User: How does this nanobody sit on its target, the two-component response regulator ORR3 from indica rice?

Starting nanobody: QVQLQESGGGLVQAGGSLRLSCAASGRTSDIFRMGWYRQAPGKEREFVATIAKGGATRYADSVKGRFTISRDNAKNTVYLQMNSLKPEDTAVYYCAAGVFEEGSGGYYYYPIGEYWGQGTQVTVSS

Target: MSTKTVPEPEPHVLAVDDSIVDRTVISRLLRSSKYRVTTVDSGKRALEVLSLDRNVHMIITDYCMPEMTGFDLLKRVKESAELKEIPVVLMSSENSPTRIRRCLEEGAEDFLIKPVRPSDVSRLCNRVIMK

Here is the predicted structure of the unmutated complex.
């Protein structure tokens, strides 16, 4: 065993979605791909988690949420010197080219149309979280 | 289409610096992100840094604090300033772009990694 370096925990994903059903689905998909997953039901709760735990390796967030949208959360993360390195992926049931382009141009790593598939999660693992 | 041309590679001693450039031409208004990947002999191509059209940056952990990505929007050019170079930074460095395409049949986008330059060699000697 490696006695000189403590293995880092498995990659940690913060999943943000105000829908209990959708939050459960994405959490199961991510855990089946061996991520450690924290789920929250709002952008405000997401920011609270980020203020307490700097070992978040990816944020995956629904776009349409009350009060703070996934786009608002994206901007808050990318405006922060401490958080801007965390890749942010958005999800939406609505396929809106203008919305997708805007998110990608502002720094989103990906934009997924619900329902999210296991292949989408696999792609994120190989491209976004791990080098 | 979009074409990418890298420049600025070369041989440098450990601890030294290099600045890579990548100029984009063609349909550059469709580019939402540009970045750098690298490939050492016998290894898979790996992420180095990206910068979105809106200015957001992201770096691989192995290069944070040593490398800086920037862009000149007017010239559609992205730069990688590499400081404190180490022998393990030796690789071919590729410029990449993420492209959003809209057409008569709909739209789709290619995340970074579908449009590549030809690569530029960086060699760091001890």
């Amino acid at each position: 065993m490696s006695t000189k370096t403590v293995p880092e925990p498995e990659p940690h994903v913060l999943a943000v979605d105000d829908s209990i059903v959708d939050r459960t689905v994405i959490s199961r998909l991510l855990r089946s791909s061996k991520y450690r997953v924290t789920t929250v039901d709002s952008g405000k709760r997401a920011l609270e988690v980020l203020s307490l735990d700097r070992n978040v390796h990816m944020i995956i967030t629904d776009y349409c949420m009350p009060e703070m949208t996934g786009f608002d959360l994206l901007k808050r993360v990318k405006e922060s010197a401490e958080l801007k390195e965390i890749p942010v992926v958005l999800m939406s049931s609505e396929n809106s080219p203008t919305r997708i382009r805007r998110c990608l141009e502002e720094g989103a790593e990906d934009f997924l149309i619900k329902p999210v598939r296991p292949s989408d999660v696999s792609r994120l693992c190989n491209r976004v979280i791990m080098k | 289409q979009v074409q990418l041309q890298e420049s600025g590679g070369g041989l440098v001693q450990a601890g030294g610096s290099l600045r890579l450039s990548c100029a984009a031409s063609g349909r550059t208004s469709d580019i939402f992100r540009m970045g750098w990947y690298r490939q050492a002999p016998g290894k898979e191509r790996e992420f180095v840094a990206t910068i979105a059209k809106g200015g957001a940056t992201r770096y691989a952990d192995s290069v944070k604090g040593r490398f800086t990505i920037s862009r000149d929007n007017a010239k559609n050019t992205v730069y990688l300033q590499m400081n404190s170079l180490k022998p393990e930074d030796t690789a071919v460095y590729y410029c990449a772009a993420g492209v959003f395409e809209e057409g008569s049949g709909g739209y789709y986008y290619y995340p970074i990694g579908e449009y590549w330059g030809q690569g530029t060699q960086v060699t760091v000697s001890s």

Advisor: The structures and binding effects here are all computed, and none has been tested experimentally. Numbering runs sequentially along each chain.

The binder's F32 in CDR1 and F100, Y107 and Y109 in CDR3 gather around the target helix bearing P97, I100, R101, L104 and E105. Binder K53 forms a salt bridge with target E105, while binder R33 and R58 pair with E109 in a target loop. This design is our first template, the best so far, against which a mutant is compared.

User: What does G103P do in the binder's CDR3?

Advisor: It ranks better and becomes the template. Neither glycine nor proline keeps a steady contact with the target, so the gain may come from proline stiffening the loop. Elsewhere, the backbone of binder S29 gains a hydrogen bond to target R101.

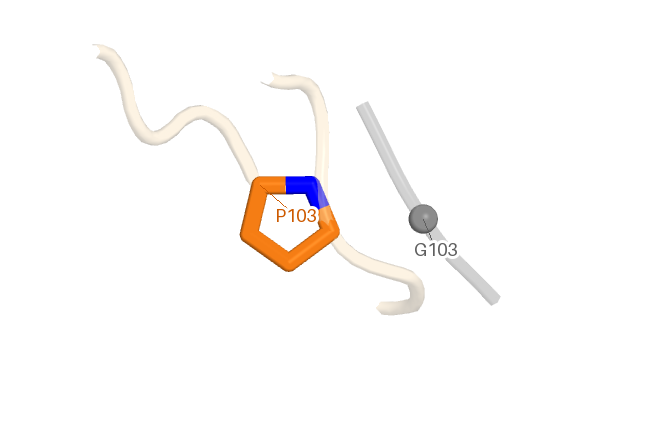
G103P, with the old binder overlaid on the new pose, the old residue gray and the new orange; target residues, otherwise blue, are too distant to appear. Only one of the repeated predictions is pictured each time, with dashes for its possible hydrogen bonds; some don't hold up in repeat predictions, and the text doesn't count them.

User: And Y107S, in the same loop?

Advisor: This mutant is predicted to bind more weakly, so tyrosine stays. In the template its ring only grazes target N95, and serine makes no lasting contact. That small loss hardly explains the result, though the hydrogen bond from binder S29 to target R101 also disappears.

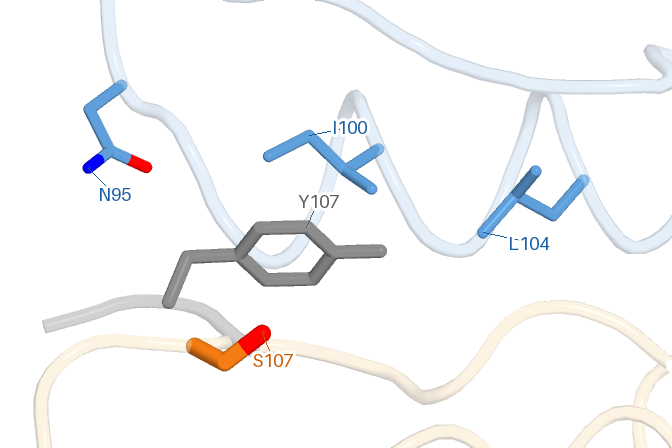
Y107S with target N95, I100 and L104.

User: What about S29H in CDR1?

Advisor: The ranking is about the same, and the template keeps serine. Both residues hydrogen-bond to target R101 through their backbone, which probably makes the side chain matter little.

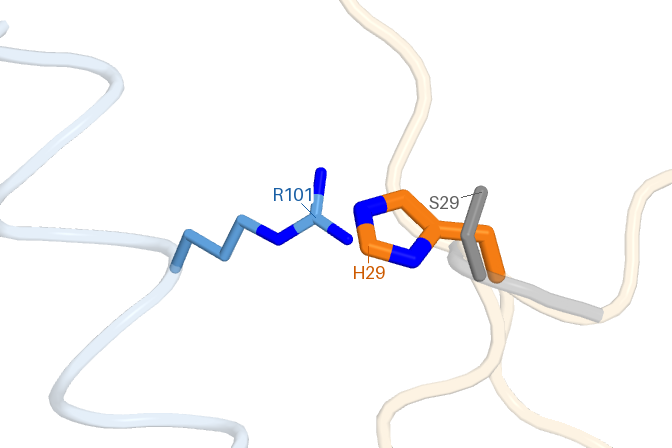
S29H with target R101.

User: How does A52W in CDR2 fare?

Advisor: It is predicted to stabilize the complex and joins G103P in the template. Alanine only brushes target residues L104 through G107. Tryptophan lies against target E105, G107, A108 and E109 and hydrogen-bonds to the backbone of L104 and A108. Its broad ring seems to cover a surface that a methyl group can scarcely reach, where small target residues leave the backbone accessible.

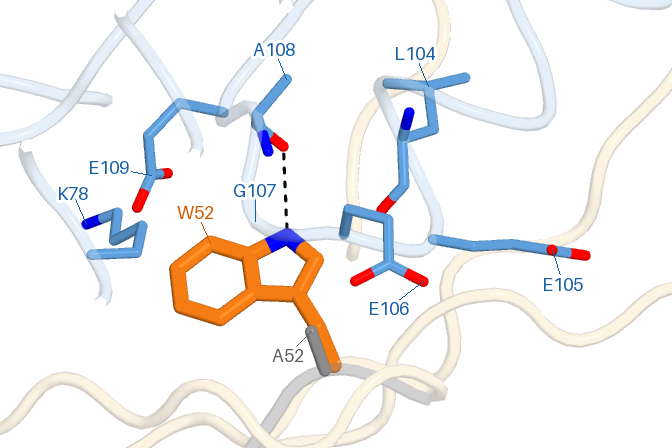
A52W with target K78 and L104 through E109.

User: What happens with F100R in CDR3?

Advisor: It ranks far worse, so phenylalanine remains. The ring rests on target P97, I100 and R101, whereas arginine keeps only R101, bringing positive charges together. Lost hydrophobic contact and charge repulsion probably both contribute.

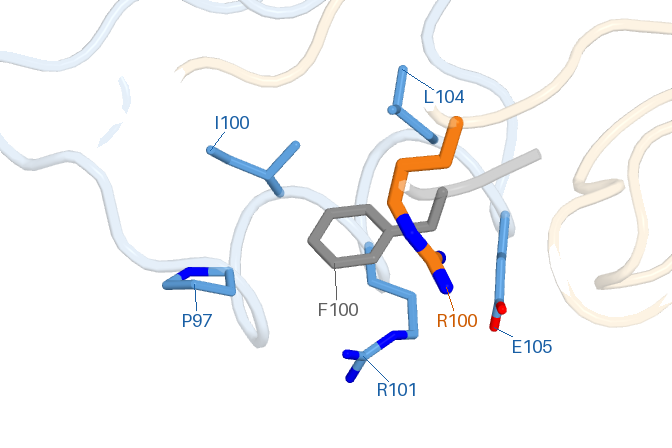
F100R with target P97, I100, R101, L104 and E105.

User: And the CDR2 swap R58S?

Advisor: Predicted binding hardly changes, and arginine is retained. Serine gives up the salt bridge to target E109 and the packing against E85 and P87, but hydrogen-bonds to target E85 and K131. Binder K64 also gains a salt bridge to target E85, so the new polar contacts may offset the losses.

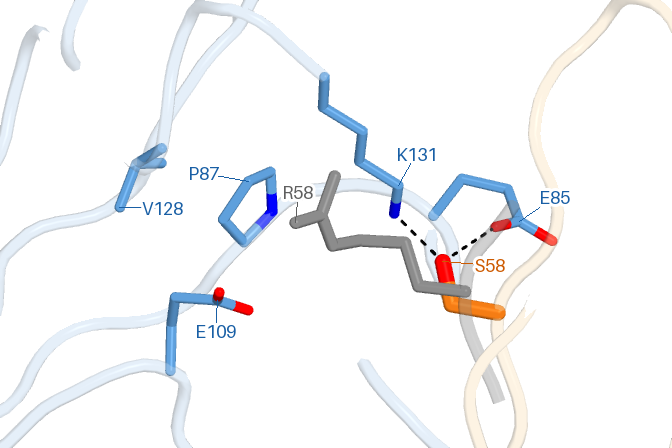
R58S with target E85, P87, E109, V128 and K131.

User: What does Y107W do in CDR3?

Advisor: It ranks about level with the template and is not carried forward. Tyrosine has no stable target contact in this template, while tryptophan reaches target N95, P97 and I100 in a shifted pose. The salt bridge between binder D30 and target R101 is lost, perhaps cancelling the benefit of that packing.

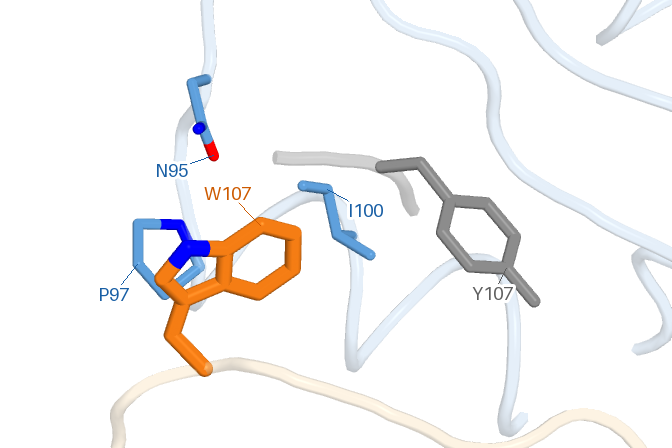
Y107W with target N95, P97 and I100, the old binder overlaid on the new pose.

User: How about W52G in CDR2?

Advisor: The swap is predicted to destabilize the complex greatly, so tryptophan stays. No reliable pose emerges, leaving the new contacts unknown. Glycine has no side chain to replace the ring along target E105 and G107 through E109, which is the likely cause.

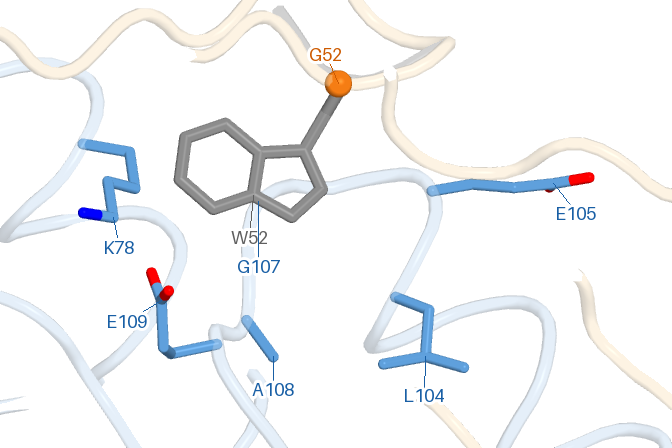
W52G with target K78, L104, E105 and G107 through E109.

User: What comes of Y108P in CDR3?

Advisor: The ranking holds roughly steady, and the template is unchanged. Tyrosine skims target N95, F111, L112, I113 and R123. Proline settles against N95 and makes a backbone hydrogen bond to it. The pose moves, however, and binder W52 loses its packing against target A108, so the changes may balance out.

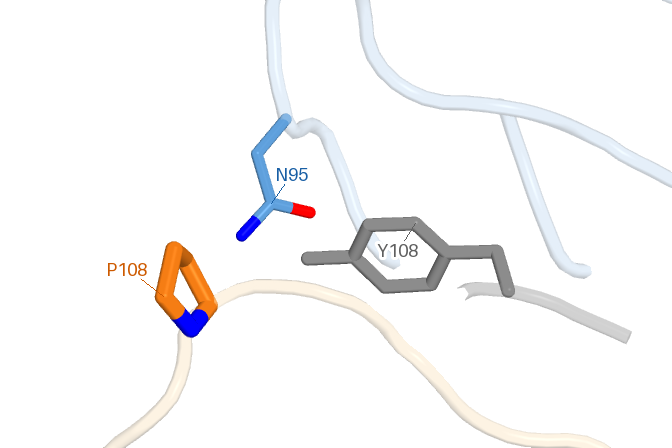
Y108P with target N95, the old binder overlaid on the new pose.

User: And W52T in CDR2?

Advisor: This mutant is predicted to bind far more weakly and is set aside. Threonine touches target G107 and hydrogen-bonds to the E105 backbone, but covers much less than tryptophan does. The binder also shifts, and its K53 loses the salt bridge to target E105.

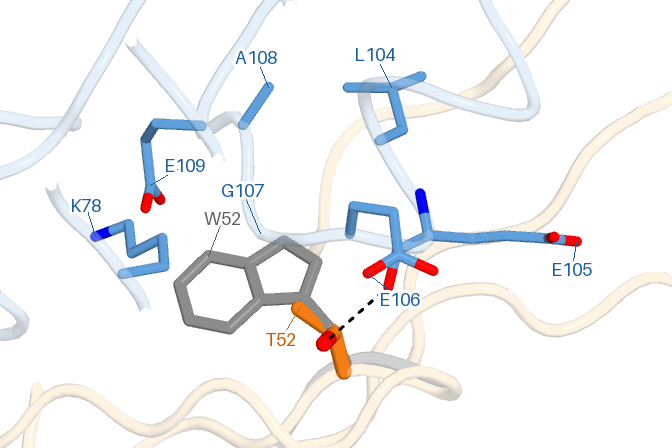
W52T with target K78 and L104 through E109.

User: What about W52N?

Advisor: It ranks far worse, and W52 remains. The modeled placement is too uncertain to assign contacts to asparagine. Taken with alanine, glycine and threonine, it suggests that this position needs the ring's broad surface, and that hydrogen-bonding ability alone is insufficient.

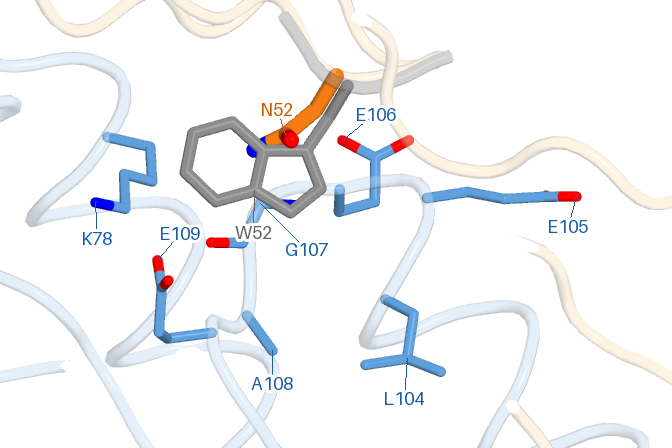
W52N with target K78 and L104 through E109.

User: How does F32M in CDR1 fare?

Advisor: It is predicted to bind more tightly and enters the template alongside G103P and A52W. Phenylalanine contacts target L104 and E105. Methionine keeps both and adds R101, perhaps because its flexible chain follows the helix more closely. As the pose adjusts, binder E102 replaces binder D30 as the salt-bridge partner of target R101, and binder Y107 meets target I100, so some of the gain may be indirect.

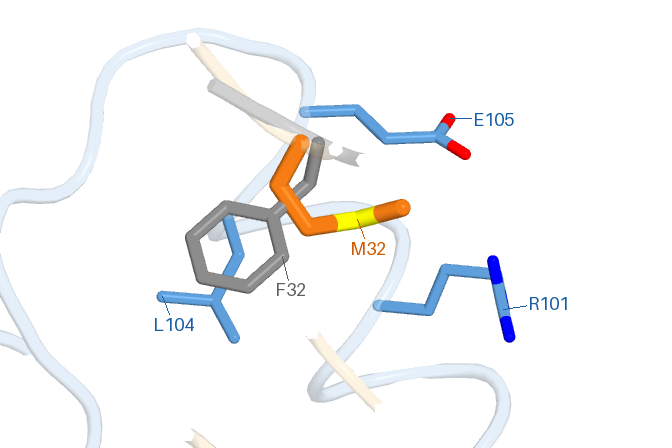
F32M with target R101, L104 and E105.

User: What does E102Q do in CDR3?

Advisor: It makes little difference to the ranking, so glutamate stays. Neutral glutamine loses the salt bridge to target R101 and only lightly contacts that residue and P97. The bridge may be worth little, or a new one between binder K64 and target E85 may compensate.

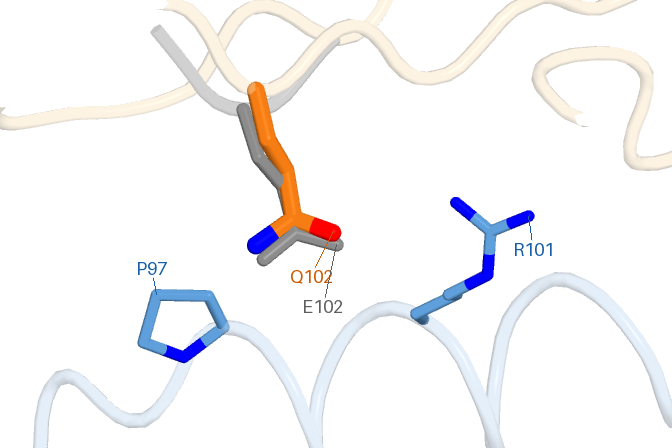
E102Q with target P97 and R101.

User: And F100E, in the same loop?

Advisor: A large destabilization is predicted, and the template keeps F100. Phenylalanine nestles against target P97, I100, R101 and L104, while the glutamate mutant has no trustworthy pose. Although glutamate could in principle pair with R101, either charge fares badly here, suggesting that the patch needs a nonpolar partner.

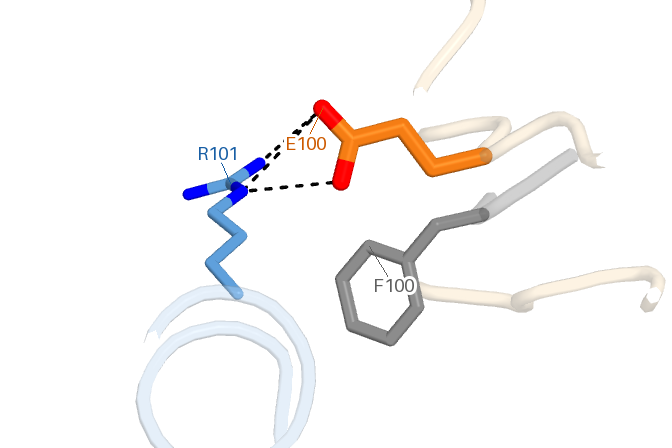
F100E with target R101, the old binder overlaid on the new pose.

User: What about Y59N in CDR2?

Advisor: It ranks on a par with the template, which keeps tyrosine. Either residue hydrogen-bonds to target E85 through its own backbone, which is probably why the swap is tolerated.

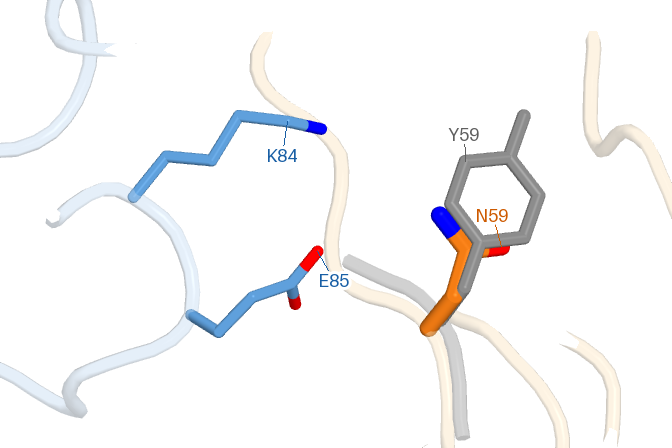
Y59N with target K84 and E85.

User: Which design is best overall, and what does this target want from a binder?

Advisor: F32M/A52W/G103P is best, ranking far better than the start, with a confidently predicted interface.

Its sequence: QVQLQESGGGLVQAGGSLRLSCAASGRTSDIMRMGWYRQAPGKEREFVATIWKGGATRYADSVKGRFTISRDNAKNTVYLQMNSLKPEDTAVYYCAAGVFEEPSGGYYYYPIGEYWGQGTQVTVSS

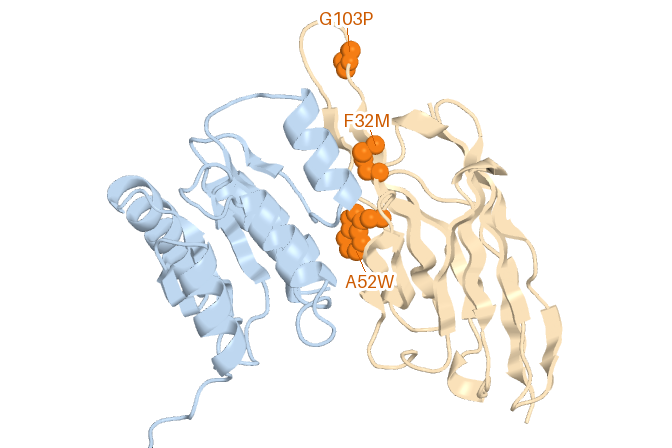
The whole final complex, with the target pale blue, the binder pale orange and the F32M/A52W/G103P side chains as orange spheres.

The predictions favor an interface carried by binder positions 52 and 100. Position 52 wants a large ring, tryptophan, spread over target E105 and the G107 to E109 loop and hydrogen-bonded to its backbone. Position 100 wants a hydrophobic side chain such as phenylalanine against target P97, I100, R101 and L104. Beside the same helix, methionine is preferred to phenylalanine at binder position 32. Within CDR3, proline is favored over glycine at 103, and an aromatic residue over serine at 107.

Binder R33 and K53 complement target E109 and E105, though no swap tests their importance. The salt bridges from binder R58 and E102 each appear dispensable, and positions 29 and 59, which bond through their backbone, tolerate the swaps tried. Above all, the predictions argue against small side chains at binder position 52 and charge of either sign at 100.